Residue swaps in a minibinder against a DUF177 domain-containing protein

The binder covered a face of the target built mostly from β-strands, with a hydrophobic patch bordered by acidic side chains. The target was a DUF177 domain-containing protein from Verrucomicrobiota, and the 94-residue binder lay against it with a short strand and two helices. All structures and binding effects described here were computed, and none were measured.

Target sequence: MKVHLHQIPQGGTLLIEGEEDASFLGLEEADARALSPVRYALDVGLSDGGLFATGWVEVEVELRCVACLETYPTKVRIDPFALQKELDGRELVDLTEEIREDIHLALPSYPRCDAEGERACPASFPRASATESSGAVAWDALDKLKNKD

Starting binder: GRRRRRRRGERSRADIEFMEFMAKLKRLMRKMYRAVKERLFARIGGFLSEEELERIDFALKRFFQDLFRELVAIFEEIFRRLFGPEFDPRRRRQ

Co-folded model of the target and the binder:
Amino acid sequence: MKVHLHQIPQGGTLLIEGEEDASFLGLEEADARALSPVRYALDVGLSDGGLFATGWVEVEVELRCVACLETYPTKVRIDPFALQKELDGRELVDLTEEIREDIHLALPSYPRCDAEGERACPASFPRASATESSGAVAWDALDKLKNKD
Amino acid sequence: GRRRRRRRGERSRADIEFMEFMAKLKRLMRKMYRAVKERLFARIGGFLSEEELERIDFALKRFFQDLFRELVAIFEEIFRRLFGPEFDPRRRRQ
Repeated sequence: MKVHLHQIPQGGTLLIEGEEDASFLGLEEADARALSPVRYALDVGLSDGGLFATGWVEVEVELRCVACLETYPTKVRIDPFALQKELDGRELVDLTEEIREDIHLALPSYPRCDAEGERACPASFPRASATESSGAVAWDALDKLKNKD
Repeated sequence: GRRRRRRRGERSRADIEFMEFMAKLKRLMRKMYRAVKERLFARIGGFLSEEELERIDFALKRFFQDLFRELVAIFEEIFRRLFGPEFDPRRRRQ
């Protein structure tokens, strides 16, 4: 994602929006894979010796669950996205590295396929069952046993 | 890449000032995160496993991301009250 400085209006912003092939993310380092291009809508402007960009960035990715080791899809969305970049005198400014960094930062360190509650993880251990007796006498007896331990 | 579009944004001065503020704040959060990580890991890195250091680093990253979002929300409300309907930084042209 590249911006020509002369396209940025004085005292205003340039709106850039679209899609970029996700290969620049280098997601293999995170054992992840892109399922979509990187989508974005950014207002880009200049202020006191620097470039600023604000808006949103998103990409769909495939992650590997640390519990069951199966892959699952999820969406990474950064909203608000913001960056400030010092200019080095070049007319063409590339935002790619800053976007890559923020997307990697948003990836979970311990991906779980059940993190959003839409699916069960095959490796999840069941919690204690609520199938205990419904009789009041049985509940009283169990409570007394718990207290002896 | 796929198709890209570029066009001049129609932004109020209040919107632009808020966008500039967000960008400066994000840069500050990143500087603080890196400074804290460097100083902390220089002191404790020899006592912890790589896995433990990664967990601490994840917590630091999340802390500064959360702080950024909270401060943005506060200043967005301040700007809204100060500038009223001309403040609309989330508006996008079609």

Every swap was in the binder, and each round was compared with the current lead, initially the starting design.

Round 1. Arg3→Glu + Arg7→Val + Ala23→Val. Arg3 had no steady partner, Arg7 paired with target Leu15's backbone and salt-bridged to Glu17, and Ala23 rested on target Phe52 and Gln84. Predicted binding was about unchanged, so the lead stayed. In a shifted pose, Glu3 hydrogen-bonded to target Tyr40, Val7 met Pro9, and Val23 traded Phe52 for Leu83. Gains may have offset losses.

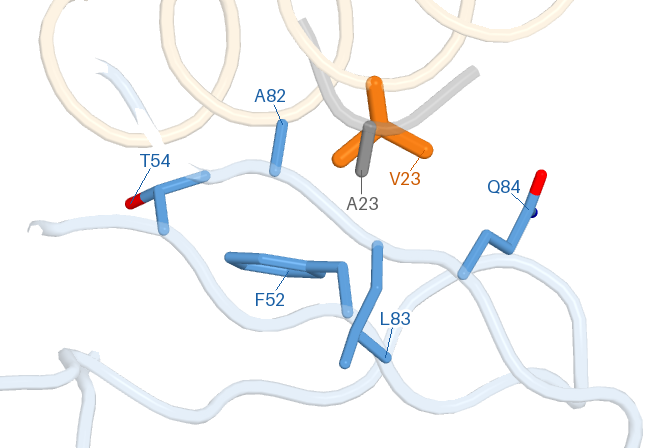
Ala23→Val near target Phe52, Leu83 and Gln84, with the old side chain gray, the new one orange and target residues blue. Each close-up shows one of several predicted models, with close polar atoms joined by dashes; some don't hold up in repeat predictions, and the text doesn't count them.

Round 2. Arg7→Tyr + Met19→Trp + Val72→Leu. Arg7 held target Leu15 and Glu17, Met19 lay across target Asp43, Phe52 and Thr54, and Val72 touched target Pro80. The variant was predicted to bind far more weakly. Tyr7 moved to target Pro9, Leu72 kept Pro80, and Trp19 left Asp43 and Phe52 for Pro80 and Ala82. The bulky indole may have forced the accompanying shift in pose.

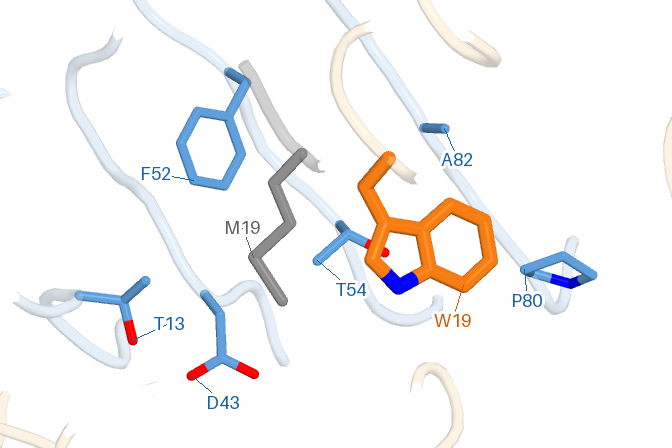
Met19→Trp with target Asp43, Phe52, Thr54, Pro80 and Ala82.

Round 3. Arg6→Val. This strand residue hydrogen-bonded to target Lys2's backbone and leaned on Ile16. The design was predicted to bind more tightly and became the current lead. Val6 nestled against target Leu14 and Ile16, while binder Arg4 took over the bond to Lys2. Valine favors strands and probably suited these nonpolar neighbors.

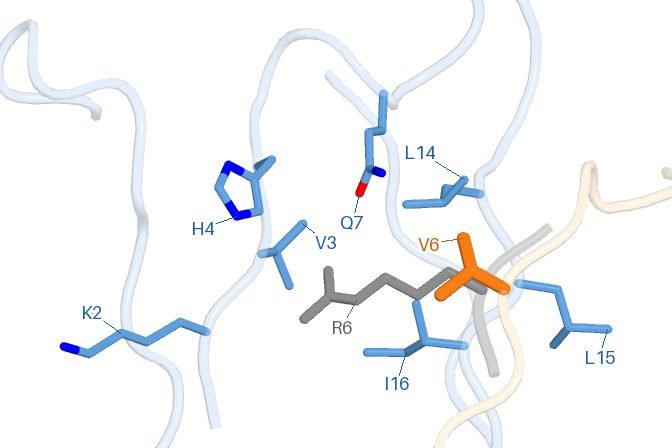
Arg6→Val with target Lys2, Leu14 and Ile16.

Round 4. Met22→Tyr + Gln65→Phe. Met22 sat on target Thr54 and Pro80, and Gln65 grazed target Asp102. Much weaker binding was predicted. No reliable pose emerged, so crowding by the aromatic rings was only a guess.

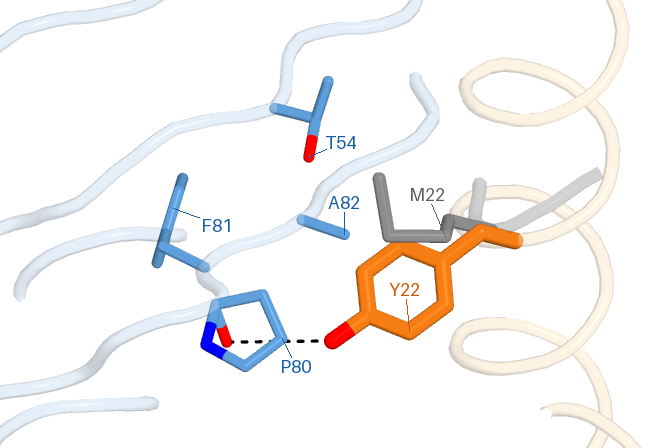
Met22→Tyr near target Thr54, Pro80 and Ala82.

Round 5. Lys26→Gly + Arg30→Gly + Phe68→Ile. Lys26 gripped target Ala82 and salt-bridged to Asp102, Arg30 paired with target Glu101, and Phe68 covered target Pro80 and Ala82. Predicted binding fell sharply. The pose moved, both salt bridges vanished, and Ile68 kept only Pro80. The glycines may also have loosened the first helix.

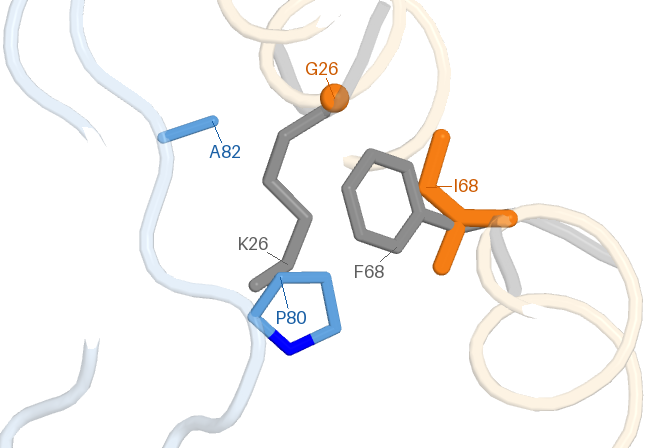
Lys26→Gly + Phe68→Ile by target Pro80 and Ala82, with the old binder laid onto the new pose.

Round 6. Arg5→Lys + Lys24→Pro + Gln65→Glu. Arg5 paired with target Glu17's backbone, Lys24 salt-bridged to target Asp48, and Gln65 brushed target Asp102. This combination was predicted to bind more weakly. Lys5 kept the pairing, Pro24 touched target Gln84, and Glu65 had no steady partner. Proline within a helix, or an acid near target Asp102, could have been responsible.

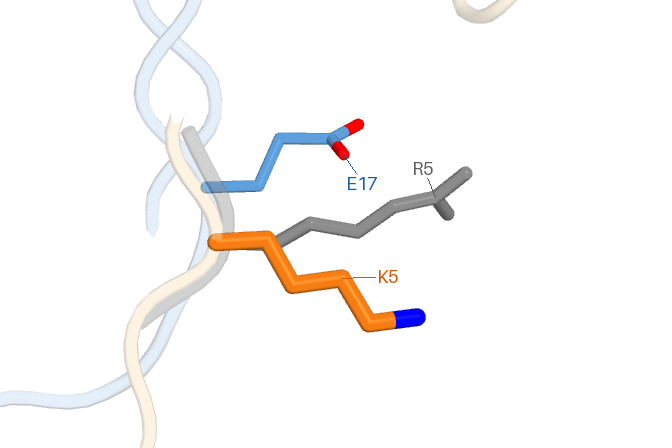
Arg5→Lys beside target Glu17.

Round 7. Arg92→Phe. This tail residue scarcely reached target Trp56. The prediction showed no real change, and the swap was dropped. Phe92 settled on target Leu15 and Ala41, but the contacts did not explain why that brought no gain.

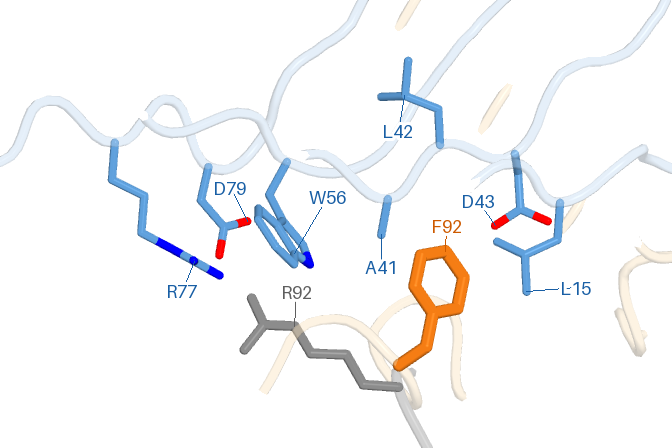
Arg92→Phe with target Leu15, Ala41 and Trp56.

Round 8. Arg62→Glu + Phe68→Tyr + Arg92→Leu. Arg62 hydrogen-bonded to target Leu107's backbone, Phe68 lay on target Pro80 and Ala82, and Arg92 skimmed target Trp56. Weaker binding was predicted. Glu62 lost the bond, plausibly because a carboxylate cannot donate to a carbonyl. Tyr68 and Leu92 made only glancing contacts.

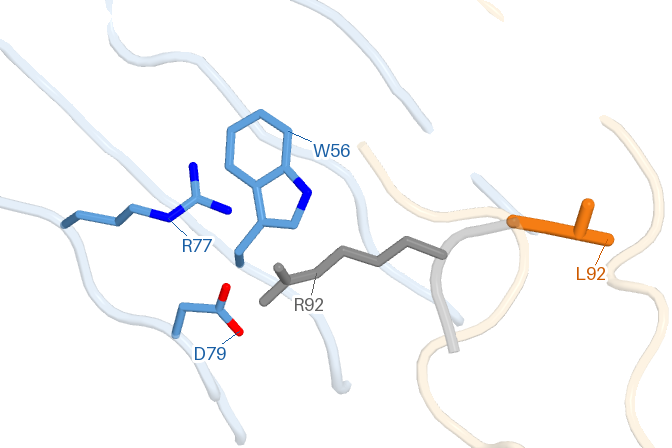
Arg92→Leu near target Trp56, Arg77 and Asp79.

Round 9. Arg2→Pro. Arg2 lightly touched target Glu19 and Glu20. Predicted binding held level, and the lead stayed. Pro2 rested on target Glu20, and this terminal position seemed to contribute little either way.

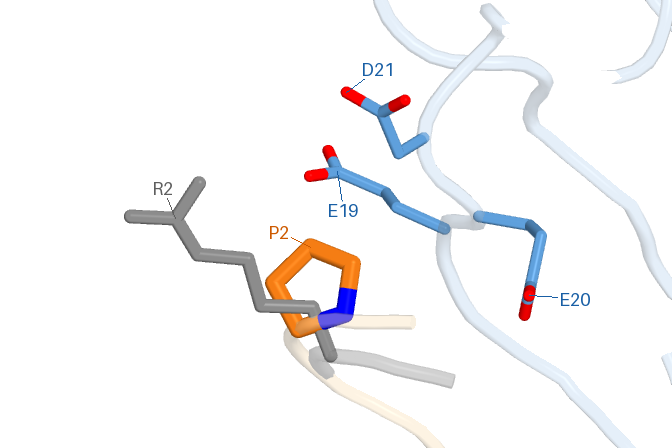
Arg2→Pro beside target Glu19, Glu20 and Asp21.

Round 10. Glu20→Met + Met22→Gln + Arg27→Ser. Binder Glu20 lay on target Ser47 and Phe52, Met22 on target Thr54 and Pro80, and Arg27 salt-bridged to target Glu86. Tighter binding was predicted, and all three swaps entered the current lead. Met20 kept the same partners, Gln22 retained Thr54, and Ser27 only brushed target Gln84. Removing a charge from against Phe52 may have helped, though no swap was isolated.

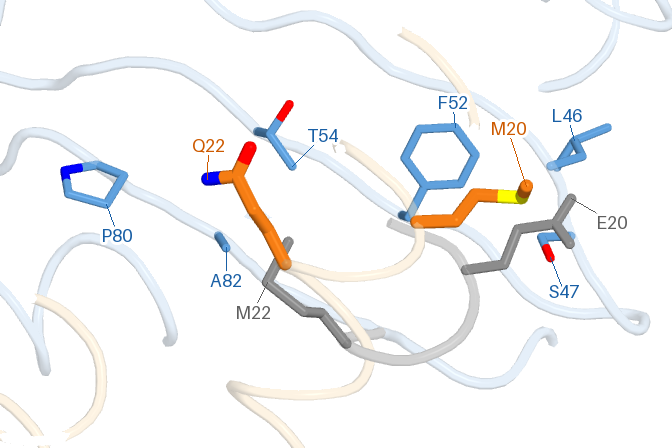
Glu20→Met + Met22→Gln with target Ser47, Phe52, Thr54 and Pro80.

Round 11. Arg11→Lys + Met19→Gln. Arg11 salt-bridged to target Asp43, and Met19 spanned target Asp43, Phe52 and Thr54. The pair was predicted to bind more weakly. Lys11 kept the bridge, and Gln19 added hydrogen bonds to Asp43 and Thr54. These perhaps failed to repay the cost of burying an amide.

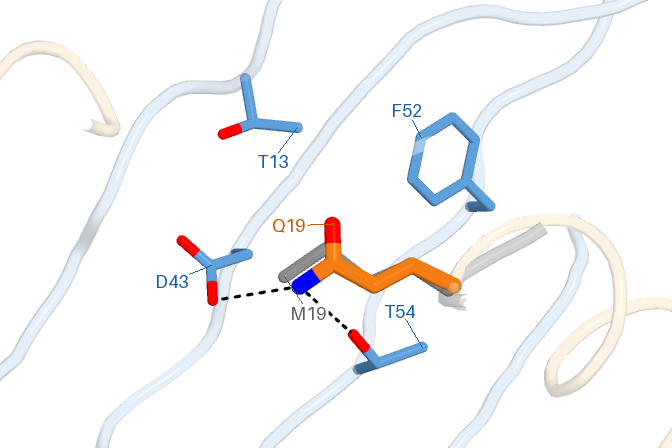
Met19→Gln with target Asp43, Phe52 and Thr54.

Round 12. Phe68→Tyr. The phenyl ring covered target Pro80 and Ala82. With this swap alone, the design was predicted to bind more weakly. Tyr68 hardly reached either residue, and binder Val72 lost Pro80 too. The hydroxyl probably fitted poorly in this nonpolar spot, which could also partly explain round 8.

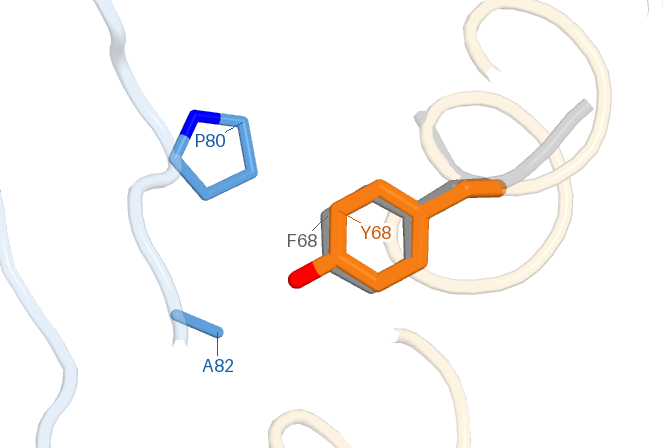
Phe68→Tyr by target Pro80 and Ala82, with the old binder laid onto the new pose.

Round 13. Met19→Ile + Arg62→Trp + Gln94→Tyr. Met19 contacted target Asp43, Phe52 and Thr54, while Arg62 and Gln94 hydrogen-bonded to target Leu107 and Trp56, respectively. Binding was predicted to be far weaker. Ile19 no longer reached Asp43, Trp62 lay on target Ser109, and Tyr94 came free. Lost hydrogen bonds and isoleucine's shorter, branched shape may both have mattered.

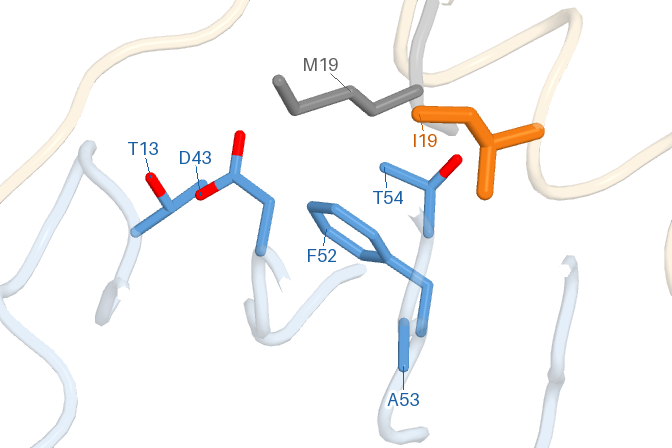
Met19→Ile with target Asp43, Phe52 and Thr54.

Round 14. Lys24→Gly. Lys24 salt-bridged to target Asp48 and shared a backbone hydrogen bond with Gln84. The variant was predicted to bind about as tightly and was not kept. Gly24 preserved only the hydrogen bond, suggesting that the bridge was dispensable.

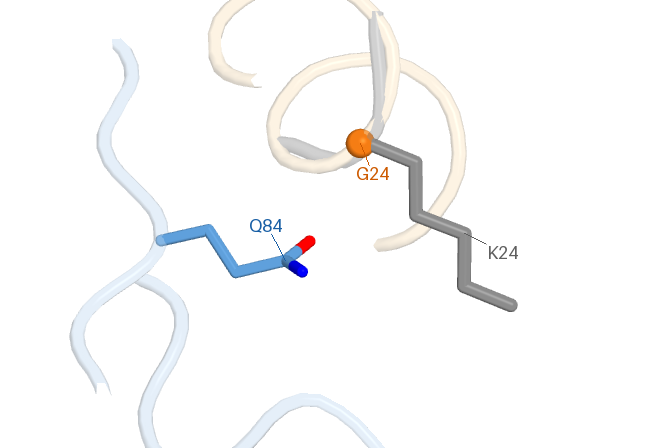
Lys24→Gly by target Gln84, with the old binder laid onto the new pose.

Round 15. Arg5→Tyr + Ile56→Tyr. Arg5 held target Glu17 through backbone and charge, while Ile56 had no steady target contact. Predicted binding barely moved, and the lead stood. Tyr5 grazed target Leu15 and Ile16, and Tyr56 stayed unengaged. Some strand pairing was lost, but binder Arg4 picked up target Glu17's backbone, perhaps compensating.

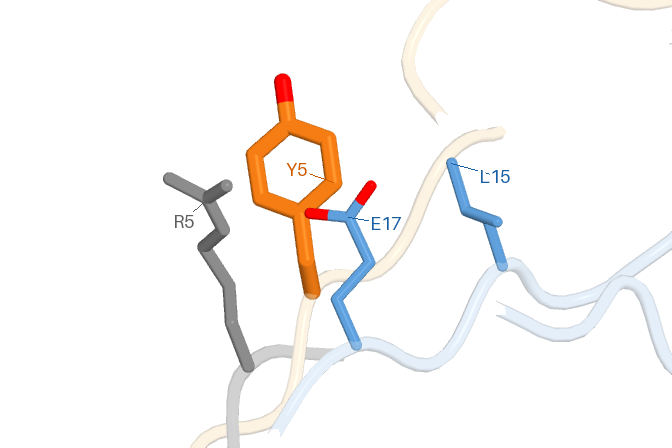
Arg5→Tyr beside target Leu15 and Glu17.

Round 16. Arg4→Gln + Arg34→Glu. Arg4 hydrogen-bonded to target Lys2's backbone, and Arg34 had no steady partner. The design was predicted to bind more tightly and became the current lead, carrying both swaps. Gln4 kept that bond, touched target Ile16 and hydrogen-bonded to Tyr40. Its neutral amide may have fitted better there, although Glu34, still unengaged, could have helped indirectly.

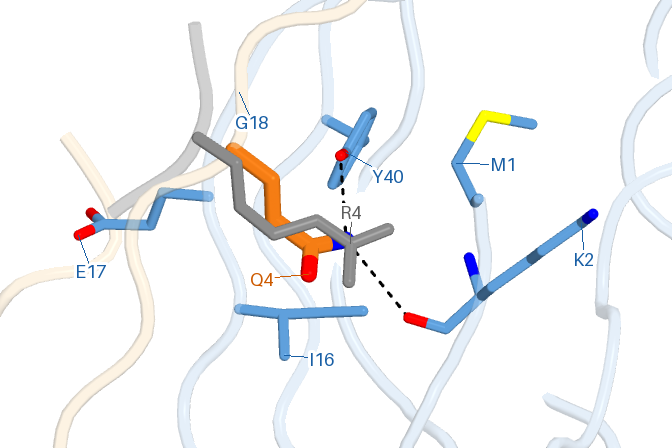
Arg4→Gln with target Lys2, Ile16 and Tyr40.

Round 17. Gln4→Ala + Met19→Ala. Gln4 linked target Lys2, Ile16 and Tyr40, and Met19 covered target Asp43, Phe52 and Thr54. Predicted binding weakened. Ala4 lost the hydrogen bonds and Ala19 fell short of Asp43, so either truncation could have been costly.

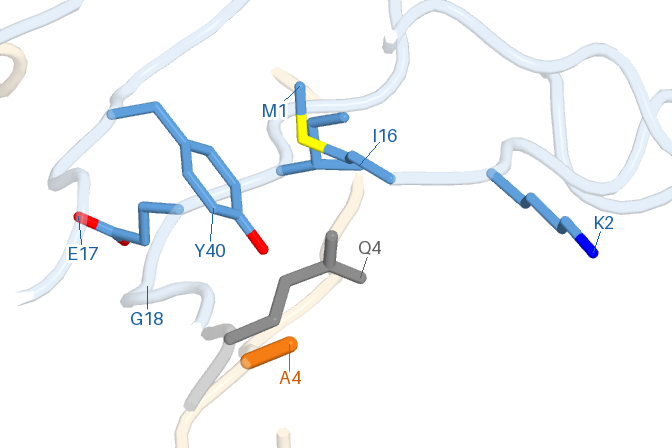
Gln4→Ala with target Lys2, Ile16 and Tyr40.

Round 18. Gln4→Arg + Met19→Arg + Lys24→Glu. Gln4 engaged target Lys2, Ile16 and Tyr40, Met19 rested on target Asp43, Phe52 and Thr54, and Lys24 paired with target Asp48. The variant was predicted to bind much more weakly. Arg4 lost Tyr40, and Glu24 faced Asp48's like charge. Arg19 bonded to Asp43 and Thr54, but binder Arg93 lost its bridge to Asp43. Repulsion and a buried charge were plausible causes.

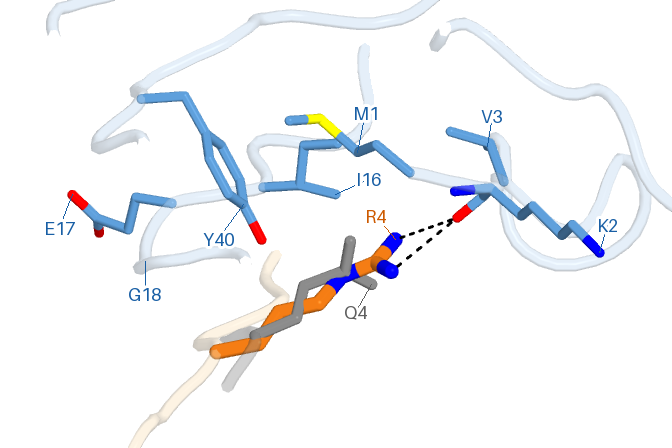
Gln4→Arg with target Lys2, Ile16 and Tyr40.

The best design was the lead from round 16, predicted to bind far more tightly than the start, with a confidently modelled interface. It carried Arg4→Gln + Arg6→Val + Glu20→Met + Met22→Gln + Arg27→Ser + Arg34→Glu.

Final binder: GRRQRVRRGERSRADIEFMMFQAKLKSLMRKMYEAVKERLFARIGGFLSEEELERIDFALKRFFQDLFRELVAIFEEIFRRLFGPEFDPRRRRQ

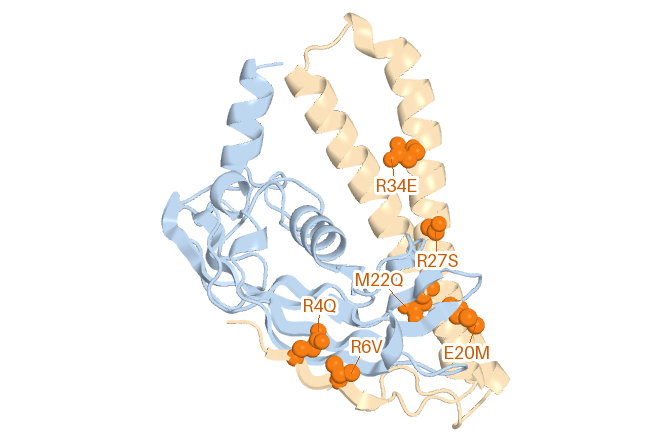
The final complex, with the target pale blue, the binder pale orange and side chains that differ from the start as orange spheres.

The predictions favored a binder strand paired along target Leu15 to Glu19, with valine at binder position 6 against target Leu14 and Ile16. Glutamine at binder position 4, reaching target Lys2 and Tyr40, also appeared useful. Over target Phe52, they favored flexible, nonpolar methionines at binder positions 19 and 20. Every replacement of Met19 came with weaker predicted binding, though none was tested alone. Target Pro80 and Ala82 were best covered by binder Phe68, where even an added hydroxyl was unfavorable.

Around the rim, the favored designs kept binder Lys26 near target Asp102 and binder Arg62 on the target backbone around Leu107, while binder positions 2, 24 and 92 tolerated some change. The predictions argued, mostly from combined swaps, against bulky or polar residues at binder position 19, proline within the first helix, glycines at binder positions 26 and 30, and an acid facing target Asp48.